# Computed effects of substitutions in an antibody Fv against a cupin domain-containing protein

The binder covers a patch of mixed character: strand residues and loops that offer a nonpolar area rich in proline and phenylalanine, flanked by acidic residues on one side and basic residues on another. The target is a cupin domain-containing protein from Pseudomonadota, and the binder is an antibody Fv made of a heavy (H:) and a light (L:) chain. Every structure and outcome below was computed from a model's view of the interface; nothing was measured.

Target sequence: MSTSKPKIACSHLADSQWERKGLRGFLEYRDLGVVEATEGRFGANVGRAFQAFKPGADAPMHYHTVGFHLTYVLKGWSRSYYEGLGEVVLRAGDCLTYEGEIPQAHLEYSEDFEVLQVTMPADFPTVPIDRK

Starting design, heavy and light chains: VH: DVQLQESGPSLVKPSQTLSLTCSVTGDSIIFRNWSWIRKFPGNRLEYMGYVFTSKRKYYNPSLKSRISITRDTSKNQYYLDLNSVTTEDTATYYCANINLSYWGQGTLVTVSA VL: DIVLTQSPATLSVTPGNSVSLSCRASQSIGEKLHWYQQKSHESPRLLIKYADTLVSGIPSRFSGSGSGTDFTLSINSVETEDFGMYFCQQSQLVPYTFGGGTKLEIK

A model of the two together, with the target as the first chain:
Amino acid sequence: MSTSKPKIACSHLADSQWERKGLRGFLEYRDLGVVEATEGRFGANVGRAFQAFKPGADAPMHYHTVGFHLTYVLKGWSRSYYEGLGEVVLRAGDCLTYEGEIPQAHLEYSEDFEVLQVTMPADFPTVPIDRK
Amino acid sequence: DVQLQESGPSLVKPSQTLSLTCSVTGDSIIFRNWSWIRKFPGNRLEYMGYVFTSKRKYYNPSLKSRISITRDTSKNQYYLDLNSVTTEDTATYYCANINLSYWGQGTLVTVSA
Amino acid sequence: DIVLTQSPATLSVTPGNSVSLSCRASQSIGEKLHWYQQKSHESPRLLIKYADTLVSGIPSRFSGSGSGTDFTLSINSVETEDFGMYFCQQSQLVPYTFGGGTKLEIK
């Protein structure tokens, strides 16, 4: 049994730092303390665009080895493809959630795009899919 | 503190199956991806694959017809099976987490007649 | 597969001097490049993650830089405990791949 105290993480926006290291190179990320508080069982962050992203039809297909992935759009919009759903536009207030390894591609994000992401586990690999 | 430890035979004959166990302490294996890596003589490292669940795993294409990675959550262990080994499979085998920040001590497996 | 090319293969240094080790990727990997130290008969030890982020517990004389395809590990004022093998590793895509290594040895 672990002897460490249960952890509580509280992240205030006004004190937050934004890092350009994370899942996607066109987003910068605000850590929410979830990874540390859960010892990596869950991940969560807020991503926001710092440069234009519009690969469109050239967007690479991929999947992530996760048990759970949630995307909740806070500002702007995203245009993505998910196998089983097709092309979808998510706008502020919209949420997309999936379990497992769902083939996807990210086609375009607005310049003000901002998103909450939650995963289980926090650390997961990304697997490329050959173009069909 | 997360710790990983490899165990298994140090000598395997050609054409046999190499079977190794990774024992994990200080964390549950259920909620993470877990890796196998090997280091050949001459310092070449090869990522072999990972397991998350029985259905969610990855095998390096260079090994995919020969490799199996499985787990036993009740023992907090995961396993490597490499079939039909040759002397070219002689290497030090490591288990590690997915971001490769925690490594086992490694176990040298020699494949010879 | 993404090929990582490390240079030089061997680097001899007098303790107290500074060195830089190079890793070049065959395609862009963003910042998803990590550096490891491996001493004889030990497992690899993560030093730098995501190109430039020093891992907790690693001495501050180690630093990393680069993005895209060209990456550098720097060691300011090398100490005798620093000799050994250094590997880079990319996590942009599976299979993860490693460089061929740079051997750092005491002059």
């Amino acid at each position: 049994m672990s002897t460490s105290k249960p952890k509580i993480a509280c992240s205030h926006l006004a004190d937050s730092q934004w890092e350009r290291k994370g899942l996607r190179g066109f987003l910068e990320y605000r850590d929410l303390g979830v990874v540390e508080a859960t010892e990596g069982r869950f991940g969560a962050n807020v991503g926001r665009a710092f440069q234009a992203f519009k690969p469109g039809a050239d967007a690479p297909m991929h999947y992530h080895t996760v048990g759970f992935h949630l995307t909740y759009v806070l500002k702007g919009w995203s245009r993505s493809y998910y196998e089983g759903l097709g092309e979808v536009v998510l706008r502020a207030g919209d949420c997309l959630t999936y379990e497992g390894e769902i083939p996807q591609a990210h086609l375009e994000y607005s310049e003000d795009f901002e998103v909450l992401q939650v995963t289980m586990p926090a650390d997961f690999p990304t697997v490329p899919i050959d173009r069909k | 503190d997360v710790q990983l430890q490899e165990s298994g035979p140090s000598l395997v004959k050609p054409s046999q199956t190499l079977s190794l166990t990774c024992s994990v302490t200080g964390d549950s294996i259920i909620f993470r991806n877990w890796s196998w890596i090997r280091k050949f003589p001459g310092n070449r490292l090869e990522y072999m694959g990972y397991v998350f669940t029985s259905k969610r795993k990855y095998y390096n294409p260079s090994l995919k017809s020969r490799i199996s990675i499985t787990r036993d959550t009740s023992k907090n262990q995961y396993y490597l099976d490499l079939n039909s080994v040759t002397t070219e499979d002689t290497a030090t085998y490591y288990c590690a987490n997915i971001n490769l920040s925690y490594w086992g001590q490694g176990t040298l497996v020699t494949v010879s007649a | 597969d993404i090929v990582l090319t490390q240079s030089p293969a061997t680097l001899s240094v007098t303790p107290g001097n500074s060195v830089s080790l190079s890793c070049r990727a065959s395609q862009s990997i963003g910042e998803k490049l990590h550096w490891y130290q491996q001493k004889s008969h030990e497992s690899p030890r993560l030093l730098i993650k995501y190109a430039d982020t020093l891992v907790s517990g690693i001495p501050s004389r180690f630093s990393g830089s680069g993005s895209g395809t060209d990456f550098t590990l720097s060691i300011n004022s090398v100490e005798t405990e620093d000799f050994g093998m250094y590997f880079c590793q990319q996590s942009q895509l599976v299979p993860y791949t490693f460089g061929g290594g740079t051997k750092l040895e005491i002059k």

Residues are numbered sequentially along each chain, not by an antibody scheme. Those without a prefix belong to the target.

In the starting model, H:Tyr50 and H:Phe52 in CDR-H2 lay against Thr65 and its neighbors, with H:Phe52 reaching Val66, Gly67 and Pro121. H:Arg32 and H:Arg56 hydrogen-bonded to the backbone of Glu39 and Val66. In the light chain, L:Asp52 formed a salt bridge with Lys21, while L:Leu93 and L:Val94 met Pro128 and Val127. Each variant below was compared with the working design, the best found up to that point.

## 1. H:Asn99Ser

H:Asn99, in CDR-H3, hydrogen-bonded to Asp123. Serine is also polar but shorter. Computed binding was essentially unchanged, and the working design stayed as it was. H:Ser99 made only slight contact with Asp123, and L:Tyr50 no longer packed against Lys21. The shorter side chain probably explains the weaker contact with Asp123, a loss that seemed to cost little.

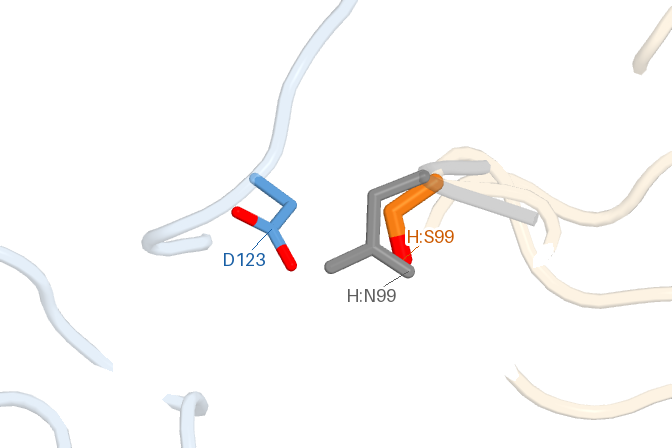
Close-up of H:Asn99Ser with Asp123; the old side chain is gray, the new one orange and the target residue blue. Throughout, dashed lines are the polar contacts of just the one model drawn; the text goes by what most predictions agree on, which may be fewer bonds.

## 2. H:Phe31Gln/H:Tyr50Val

H:Phe31, in CDR-H1, rested on Met120. H:Tyr50, in CDR-H2, hydrogen-bonded to Thr65 and packed against Thr65 and Pro125. This variant carried a large predicted loss and was not kept. The model could not place it with confidence, so no new contacts can be described. Both substitutions removed an aromatic ring, a likely source of the loss, though the pair does not show which mattered more.

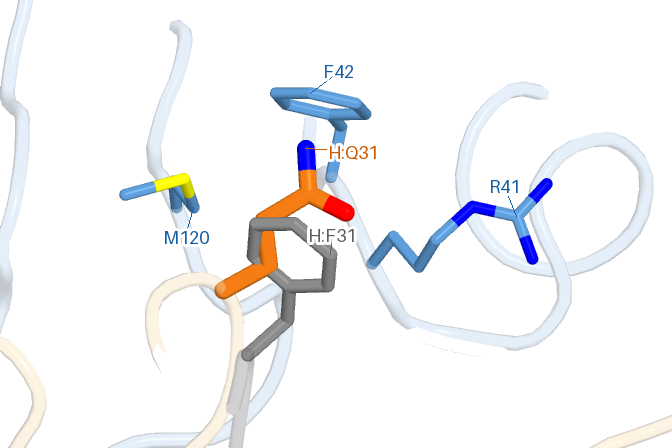
Close-up of H:Phe31Gln with Arg41, Phe42 and Met120.

## 3. H:Arg32Gln/H:Phe52Leu

H:Arg32 hydrogen-bonded to the backbone of Glu39 and lay against Gly40. H:Phe52 packed across Thr65, Val66, Gly67 and Pro121. Computed binding went down sharply, leaving the working design in place. The binding mode became uncertain, so the fate of these contacts is unknown. The variant gave up a positive charge near acidic Glu39 and an aromatic ring over the nonpolar patch; either loss, or both, could be responsible.

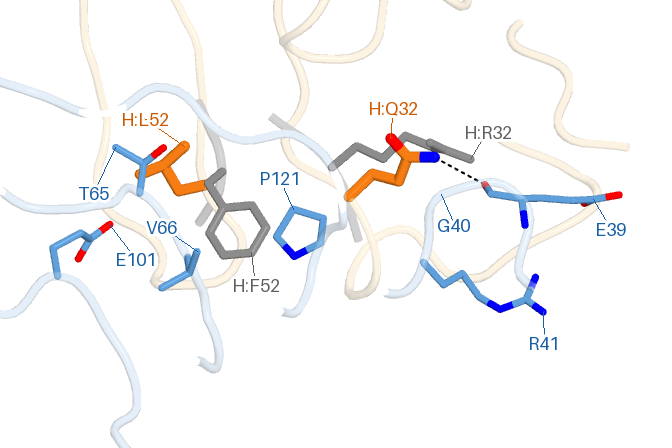
Close-up of H:Arg32Gln and H:Phe52Leu with Glu39, Gly40, Arg41, Thr65, Val66, Glu101 and Pro121.

## 4. H:Phe52Ile

Here H:Phe52 was replaced alone, exchanging its ring over Thr65, Val66, Gly67 and Pro121 for a smaller, branched nonpolar side chain. The substitution is expected to hurt binding badly, and it was rejected. No reliable arrangement emerged from the model. Because isoleucine is also nonpolar, the likely problem is the loss of the ring's size and aromatic surface rather than of greasiness as such.

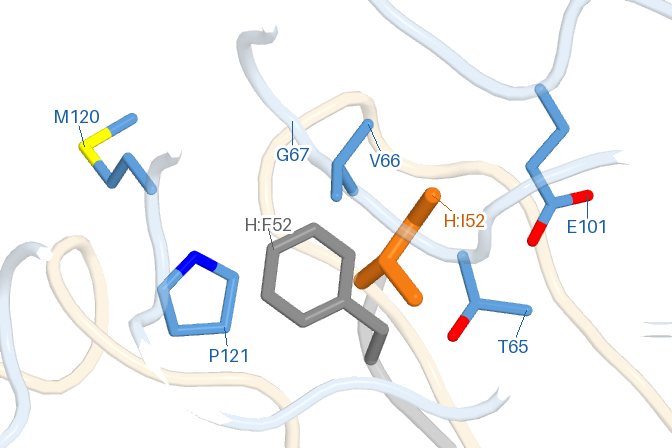
Close-up of H:Phe52Ile with Thr65, Val66, Gly67, Glu101, Met120 and Pro121.

## 5. H:Asn99Tyr/L:Lys32Ile

H:Asn99 hydrogen-bonded to Asp123, while L:Lys32, in CDR-L1, hydrogen-bonded to the backbone of Leu23 and packed on that residue. A large predicted loss followed, and neither substitution was carried forward. The model gave no trustworthy placement. Tyrosine is much bulkier than asparagine, and isoleucine cannot replace lysine's hydrogen bond. Either change may have done the damage.

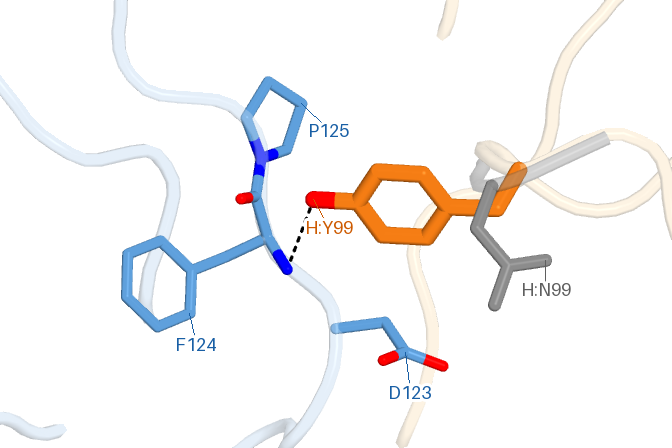
Close-up of H:Asn99Tyr with Asp123, Phe124 and Pro125.

## 6. H:Ile98Tyr/L:Tyr96Trp

H:Ile98, in CDR-H3, packed against Asp123 and Pro125. L:Tyr96, in CDR-L3, made slight contact with Pro125. With both enlarged, computed binding fell far below that of the working design, which was retained. The interface was not confidently resolved. Added bulk near Pro125 may have been hard to accommodate, but the two positions cannot be judged separately here.

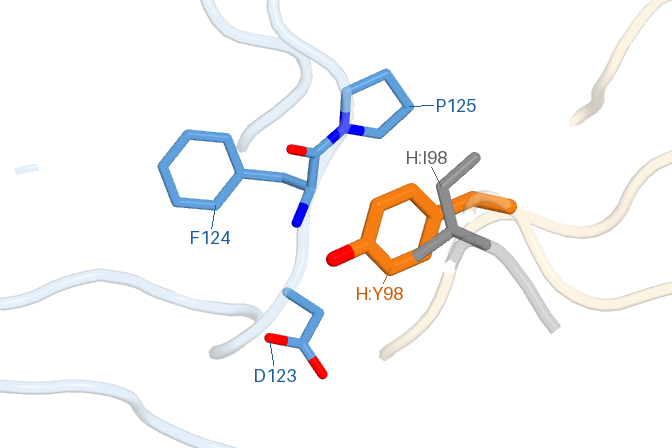
Close-up of H:Ile98Tyr with Asp123, Phe124 and Pro125.

## 7. H:Arg32Lys/L:Glu31Met

H:Arg32 held the backbone of Glu39 and packed on Gly40; L:Glu31, in CDR-L1, only grazed Arg20. Computed binding went up, and both substitutions entered the working design. H:Lys32 kept the hydrogen bond to the Glu39 backbone and the packing on Gly40, while L:Met31 now packed on Lys21. That extra nonpolar contact may have contributed, but the pair was not separated.

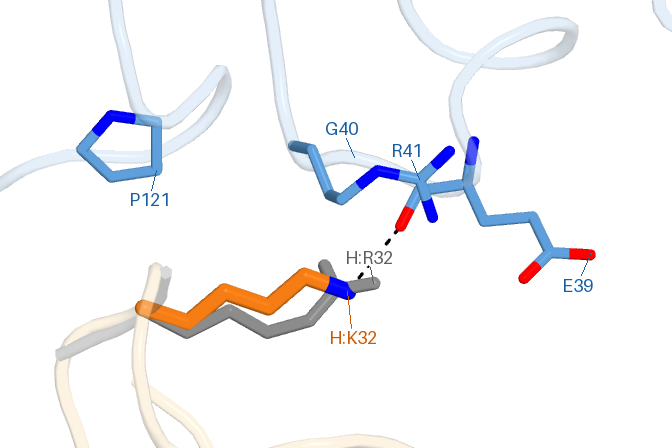
Close-up of H:Arg32Lys with Glu39, Gly40, Arg41 and Pro121.

## 8. L:Tyr96Phe

L:Tyr96 touched Phe124 and Pro125 only lightly. Phenylalanine keeps the ring and removes just the hydroxyl. Even so, the variant showed a large predicted loss and was dropped. Its pose was too uncertain to read. The missing hydroxyl is the only chemical difference, so it presumably matters, yet the light target contacts do not explain why.

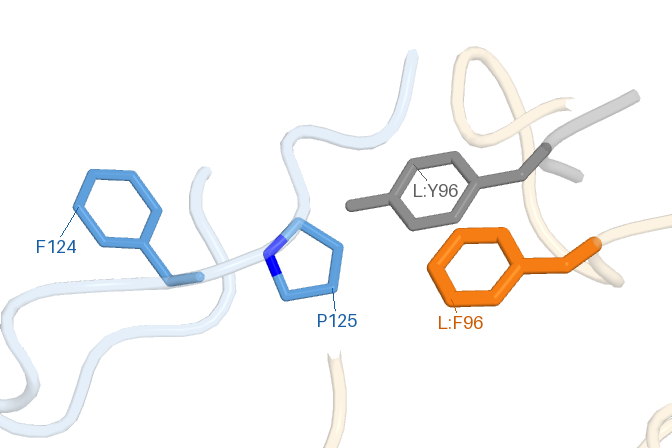
Close-up of L:Tyr96Phe with Phe124 and Pro125.

## 9. H:Asn33His/L:Leu93Ala

In the working design, H:Asn33, in CDR-H1, packed on Pro125, and L:Leu93, in CDR-L3, packed on Thr126 and Pro128. The variant was predicted to bind less well, so neither substitution was kept. H:His33 gained hydrogen bonds to Thr65, including its backbone, and packed on Thr65, Pro121, Phe124 and Pro125. Against that, L:Ala93 lost steady target contact, H:Tyr50 and H:Phe52 let go of Thr65, and H:Asp27 came near like-charged Glu39. The new contacts apparently did not repay those losses.

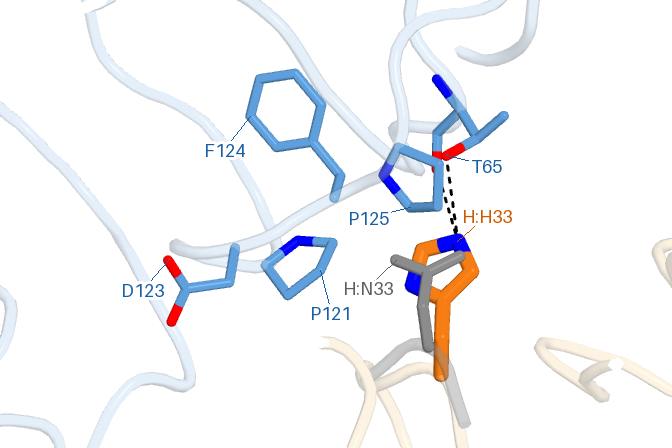
Close-up of H:Asn33His with Thr65, Pro121, Asp123, Phe124 and Pro125.

## 10. H:Asn33Asp/L:Tyr50Asn

H:Asn33 again started from its packing on Pro125, and L:Tyr50, in CDR-L2, from its packing on Lys21. Together these substitutions are expected to hurt binding severely; the working design was unchanged. No dependable contacts were modelled. A negative charge set among largely nonpolar residues is one plausible cause, and the loss of the L:Tyr50 ring is another.

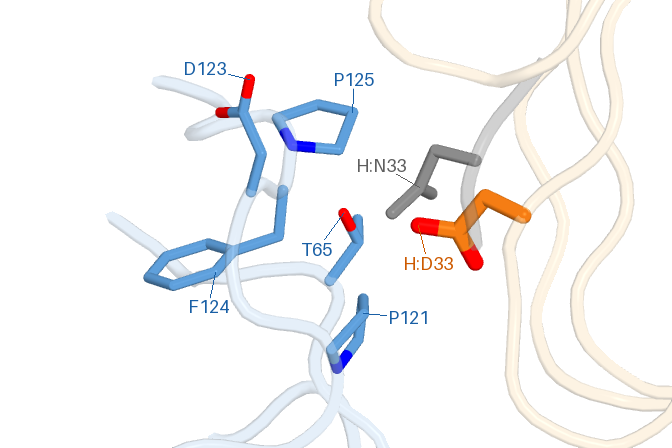
Close-up of H:Asn33Asp with Thr65, Pro121, Asp123, Phe124 and Pro125.

## 11. H:Asn33Ile

This variant changed H:Asn33 alone, replacing a polar side chain that packed on Pro125 with a branched nonpolar one. It brought a predicted gain and became the working design. H:Ile33 packed on Thr65, Pro121 and Phe124, and H:Phe52 additionally reached Met120. A nonpolar side chain probably suits this part of the target better than asparagine does.

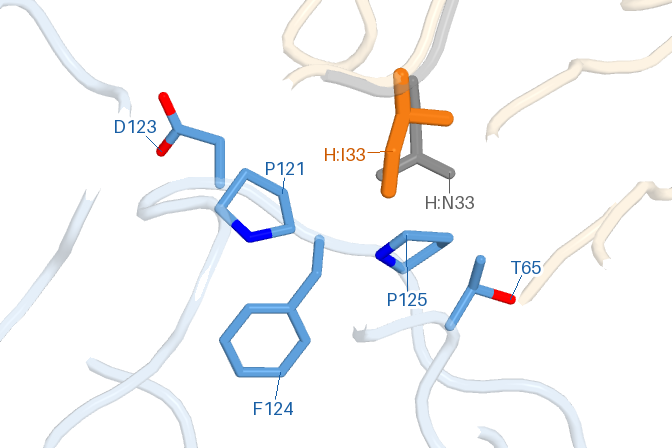
Close-up of H:Asn33Ile with Thr65, Pro121, Asp123, Phe124 and Pro125.

## 12. H:Ile33Tyr/H:Arg56Phe

H:Ile33 packed on Thr65, Pro121 and Phe124. H:Arg56, in CDR-H2, hydrogen-bonded to the backbone of Val66 and lay against Gly100 and Glu101. Computed binding dropped steeply, and both original residues stayed. The model did not settle on a clear pose. Phenylalanine's side chain cannot make the hydrogen bond that arginine made, and tyrosine is larger than isoleucine; the shares of blame are unknown.

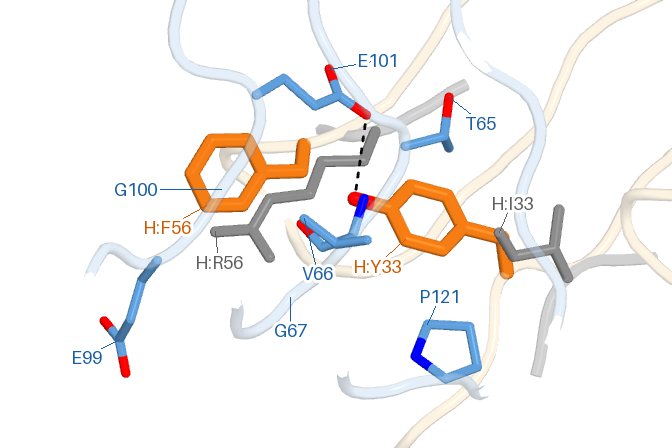
Close-up of H:Ile33Tyr and H:Arg56Phe with Thr65, Val66, Gly67, Glu99, Gly100, Glu101 and Pro121.

## 13. H:Ile33Phe/L:Leu93Phe

H:Ile33 occupied the surface formed by Thr65, Pro121 and Phe124, and L:Leu93 that of Thr126 and Pro128. Both received a larger, aromatic side chain. The result was a large predicted loss, and the working design stood. No contacts could be assigned confidently. Since nonpolar character was preserved at both positions, excess size is the likelier difficulty, at one or both.

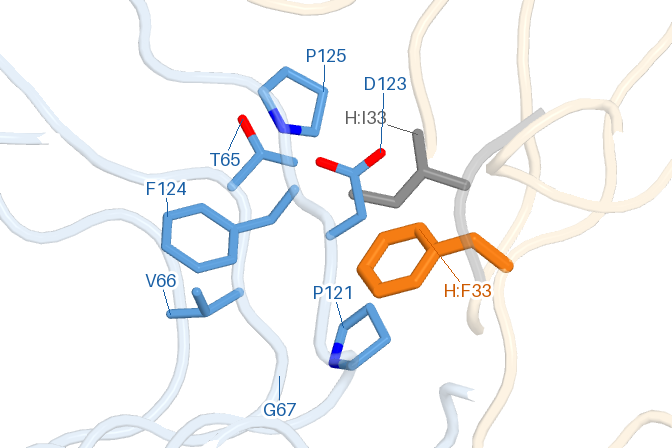
Close-up of H:Ile33Phe with Thr65, Val66, Gly67, Pro121, Asp123, Phe124 and Pro125.

## 14. H:Lys55Gln/H:Arg56Gln

H:Lys55 brushed Glu101, while H:Arg56 hydrogen-bonded to the Val66 backbone and packed on Gly100 and Glu101. Computed binding held level, and the substitutions were not adopted. H:Gln56 kept the bond to the Val66 backbone and added one to Glu101, on which it also packed; H:Gln55 had no steady contact. The retained hydrogen bonding may have offset the loss of positive charge.

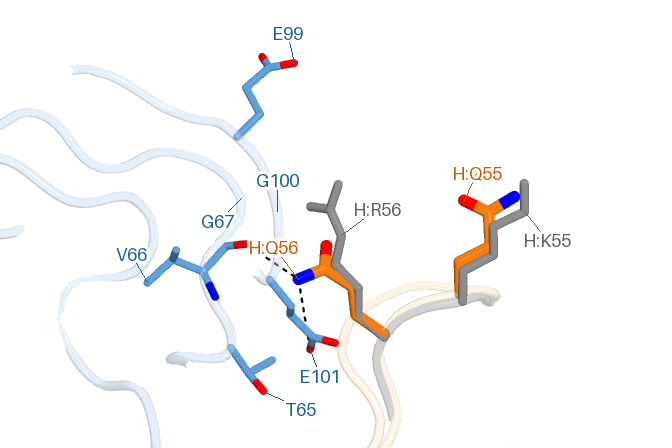
Close-up of H:Lys55Gln and H:Arg56Gln with Thr65, Val66, Gly67, Glu99, Gly100 and Glu101.

## 15. H:Asn99Val

H:Asn99 both hydrogen-bonded to and packed on Asp123. Valine is of similar size but nonpolar. The model saw no meaningful difference in binding, and asparagine remained. H:Val99 still packed on Asp123 without the hydrogen bond, which suggests that this bond contributes little to the prediction.

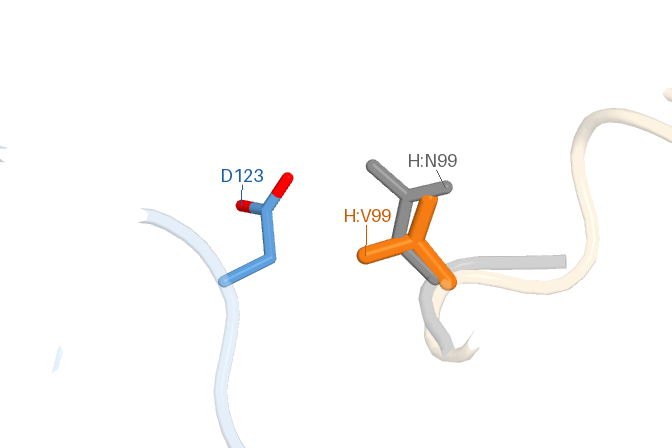
Close-up of H:Asn99Val with Asp123.

## 16. L:Gly30Asn/L:Gln92Leu

L:Gly30, in CDR-L1, had no steady target contact, and L:Gln92, in CDR-L3, met Thr126 only marginally. The paired substitution is expected to help, and both changes were carried forward. L:Asn30 made slight contact with Gly25, and L:Leu92 touched Thr126 about as lightly as before. These small differences do not account for the gain, nor do they show which substitution produced it.

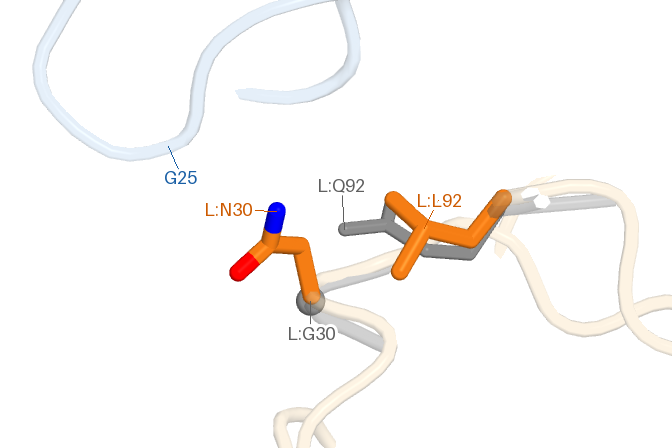
Close-up of L:Gly30Asn and L:Gln92Leu with Gly25.

## 17. H:Ile98Leu/H:Asn99Ser

H:Ile98 packed on Asp123 and Pro125, beside H:Asn99 with its hydrogen bond to, and packing on, Asp123. Predicted binding was on a par with the working design, which was left unaltered. H:Leu98 packed on Asp123, Phe124 and Pro125, and the backbone of H:Ser99 hydrogen-bonded to Asp123. Leucine and isoleucine are similar in size and polarity, which fits the small effect.

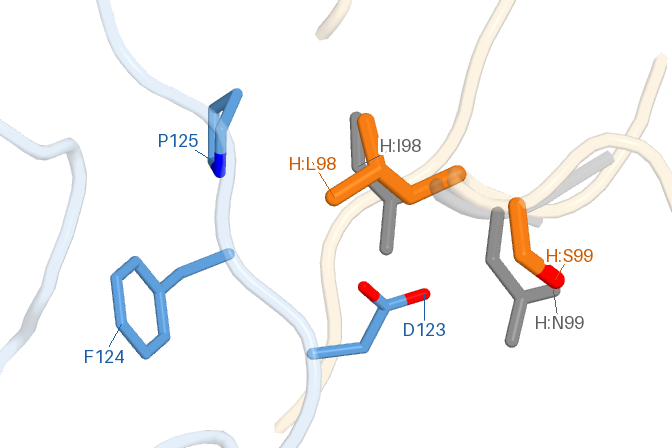
Close-up of H:Ile98Leu and H:Asn99Ser with Asp123, Phe124 and Pro125.

## The overall best design

The best design was the variant from section 16. It combined H:Arg32Lys, H:Asn33Ile, L:Gly30Asn, L:Glu31Met and L:Gln92Leu, and its computed binding was far better than that of the starting design.

Final design, heavy and light chains: VH: DVQLQESGPSLVKPSQTLSLTCSVTGDSIIFKIWSWIRKFPGNRLEYMGYVFTSKRKYYNPSLKSRISITRDTSKNQYYLDLNSVTTEDTATYYCANINLSYWGQGTLVTVSA VL: DIVLTQSPATLSVTPGNSVSLSCRASQSINMKLHWYQQKSHESPRLLIKYADTLVSGIPSRFSGSGSGTDFTLSINSVETEDFGMYFCQQSLLVPYTFGGGTKLEIK

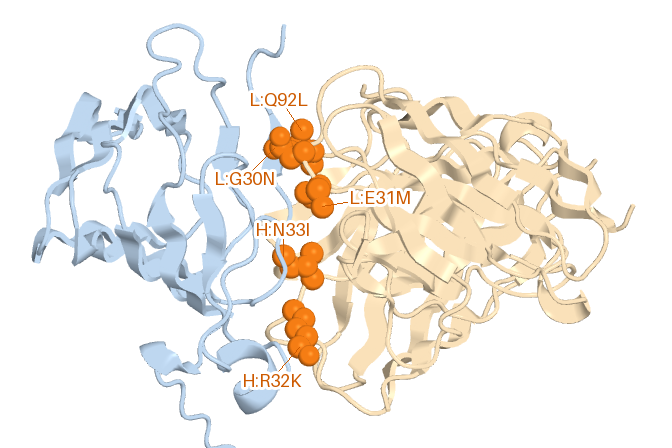
The whole final complex, with the target pale blue, the binder pale orange and the side chains that differ from the start shown as orange spheres.

## What this target wants from a binder

The predictions favor a nonpolar heavy-chain center. H:Phe52 spans Thr65, Val66, Gly67, Met120 and Pro121, and isoleucine alone could not replace it. At H:33, isoleucine beat asparagine; variants with histidine, aspartate, tyrosine or phenylalanine there did worse, though always alongside a second substitution. H:Tyr50 is best kept for its contacts with Thr65 and Pro125, although it was never tested alone.

Around this center, polar groups that reach the target's backbone are favored. Lysine at H:32 kept the bond to Glu39, and either arginine or glutamine at H:56 kept the one to Val66. Phenylalanine at H:56 is best avoided, with the caution that it was tried only in a pair. Position H:99 tolerated serine and valine, and H:98 accepted leucine beside serine; the bulkier tyrosine failed at each in paired variants.

In the light chain, L:Asp52 offers a charge partner for Lys21, and L:Met31 and L:Tyr50 pack on the same residue. L:Lys32 reaches the backbone of the nearby loop. Leucine is the favored choice at L:93, since variants with alanine or phenylalanine there lost ground, again in pairs. L:Tyr96 should keep its hydroxyl, even though the contacts do not show why. The benefit linked to L:Asn30 and L:Leu92 remains shared and unexplained.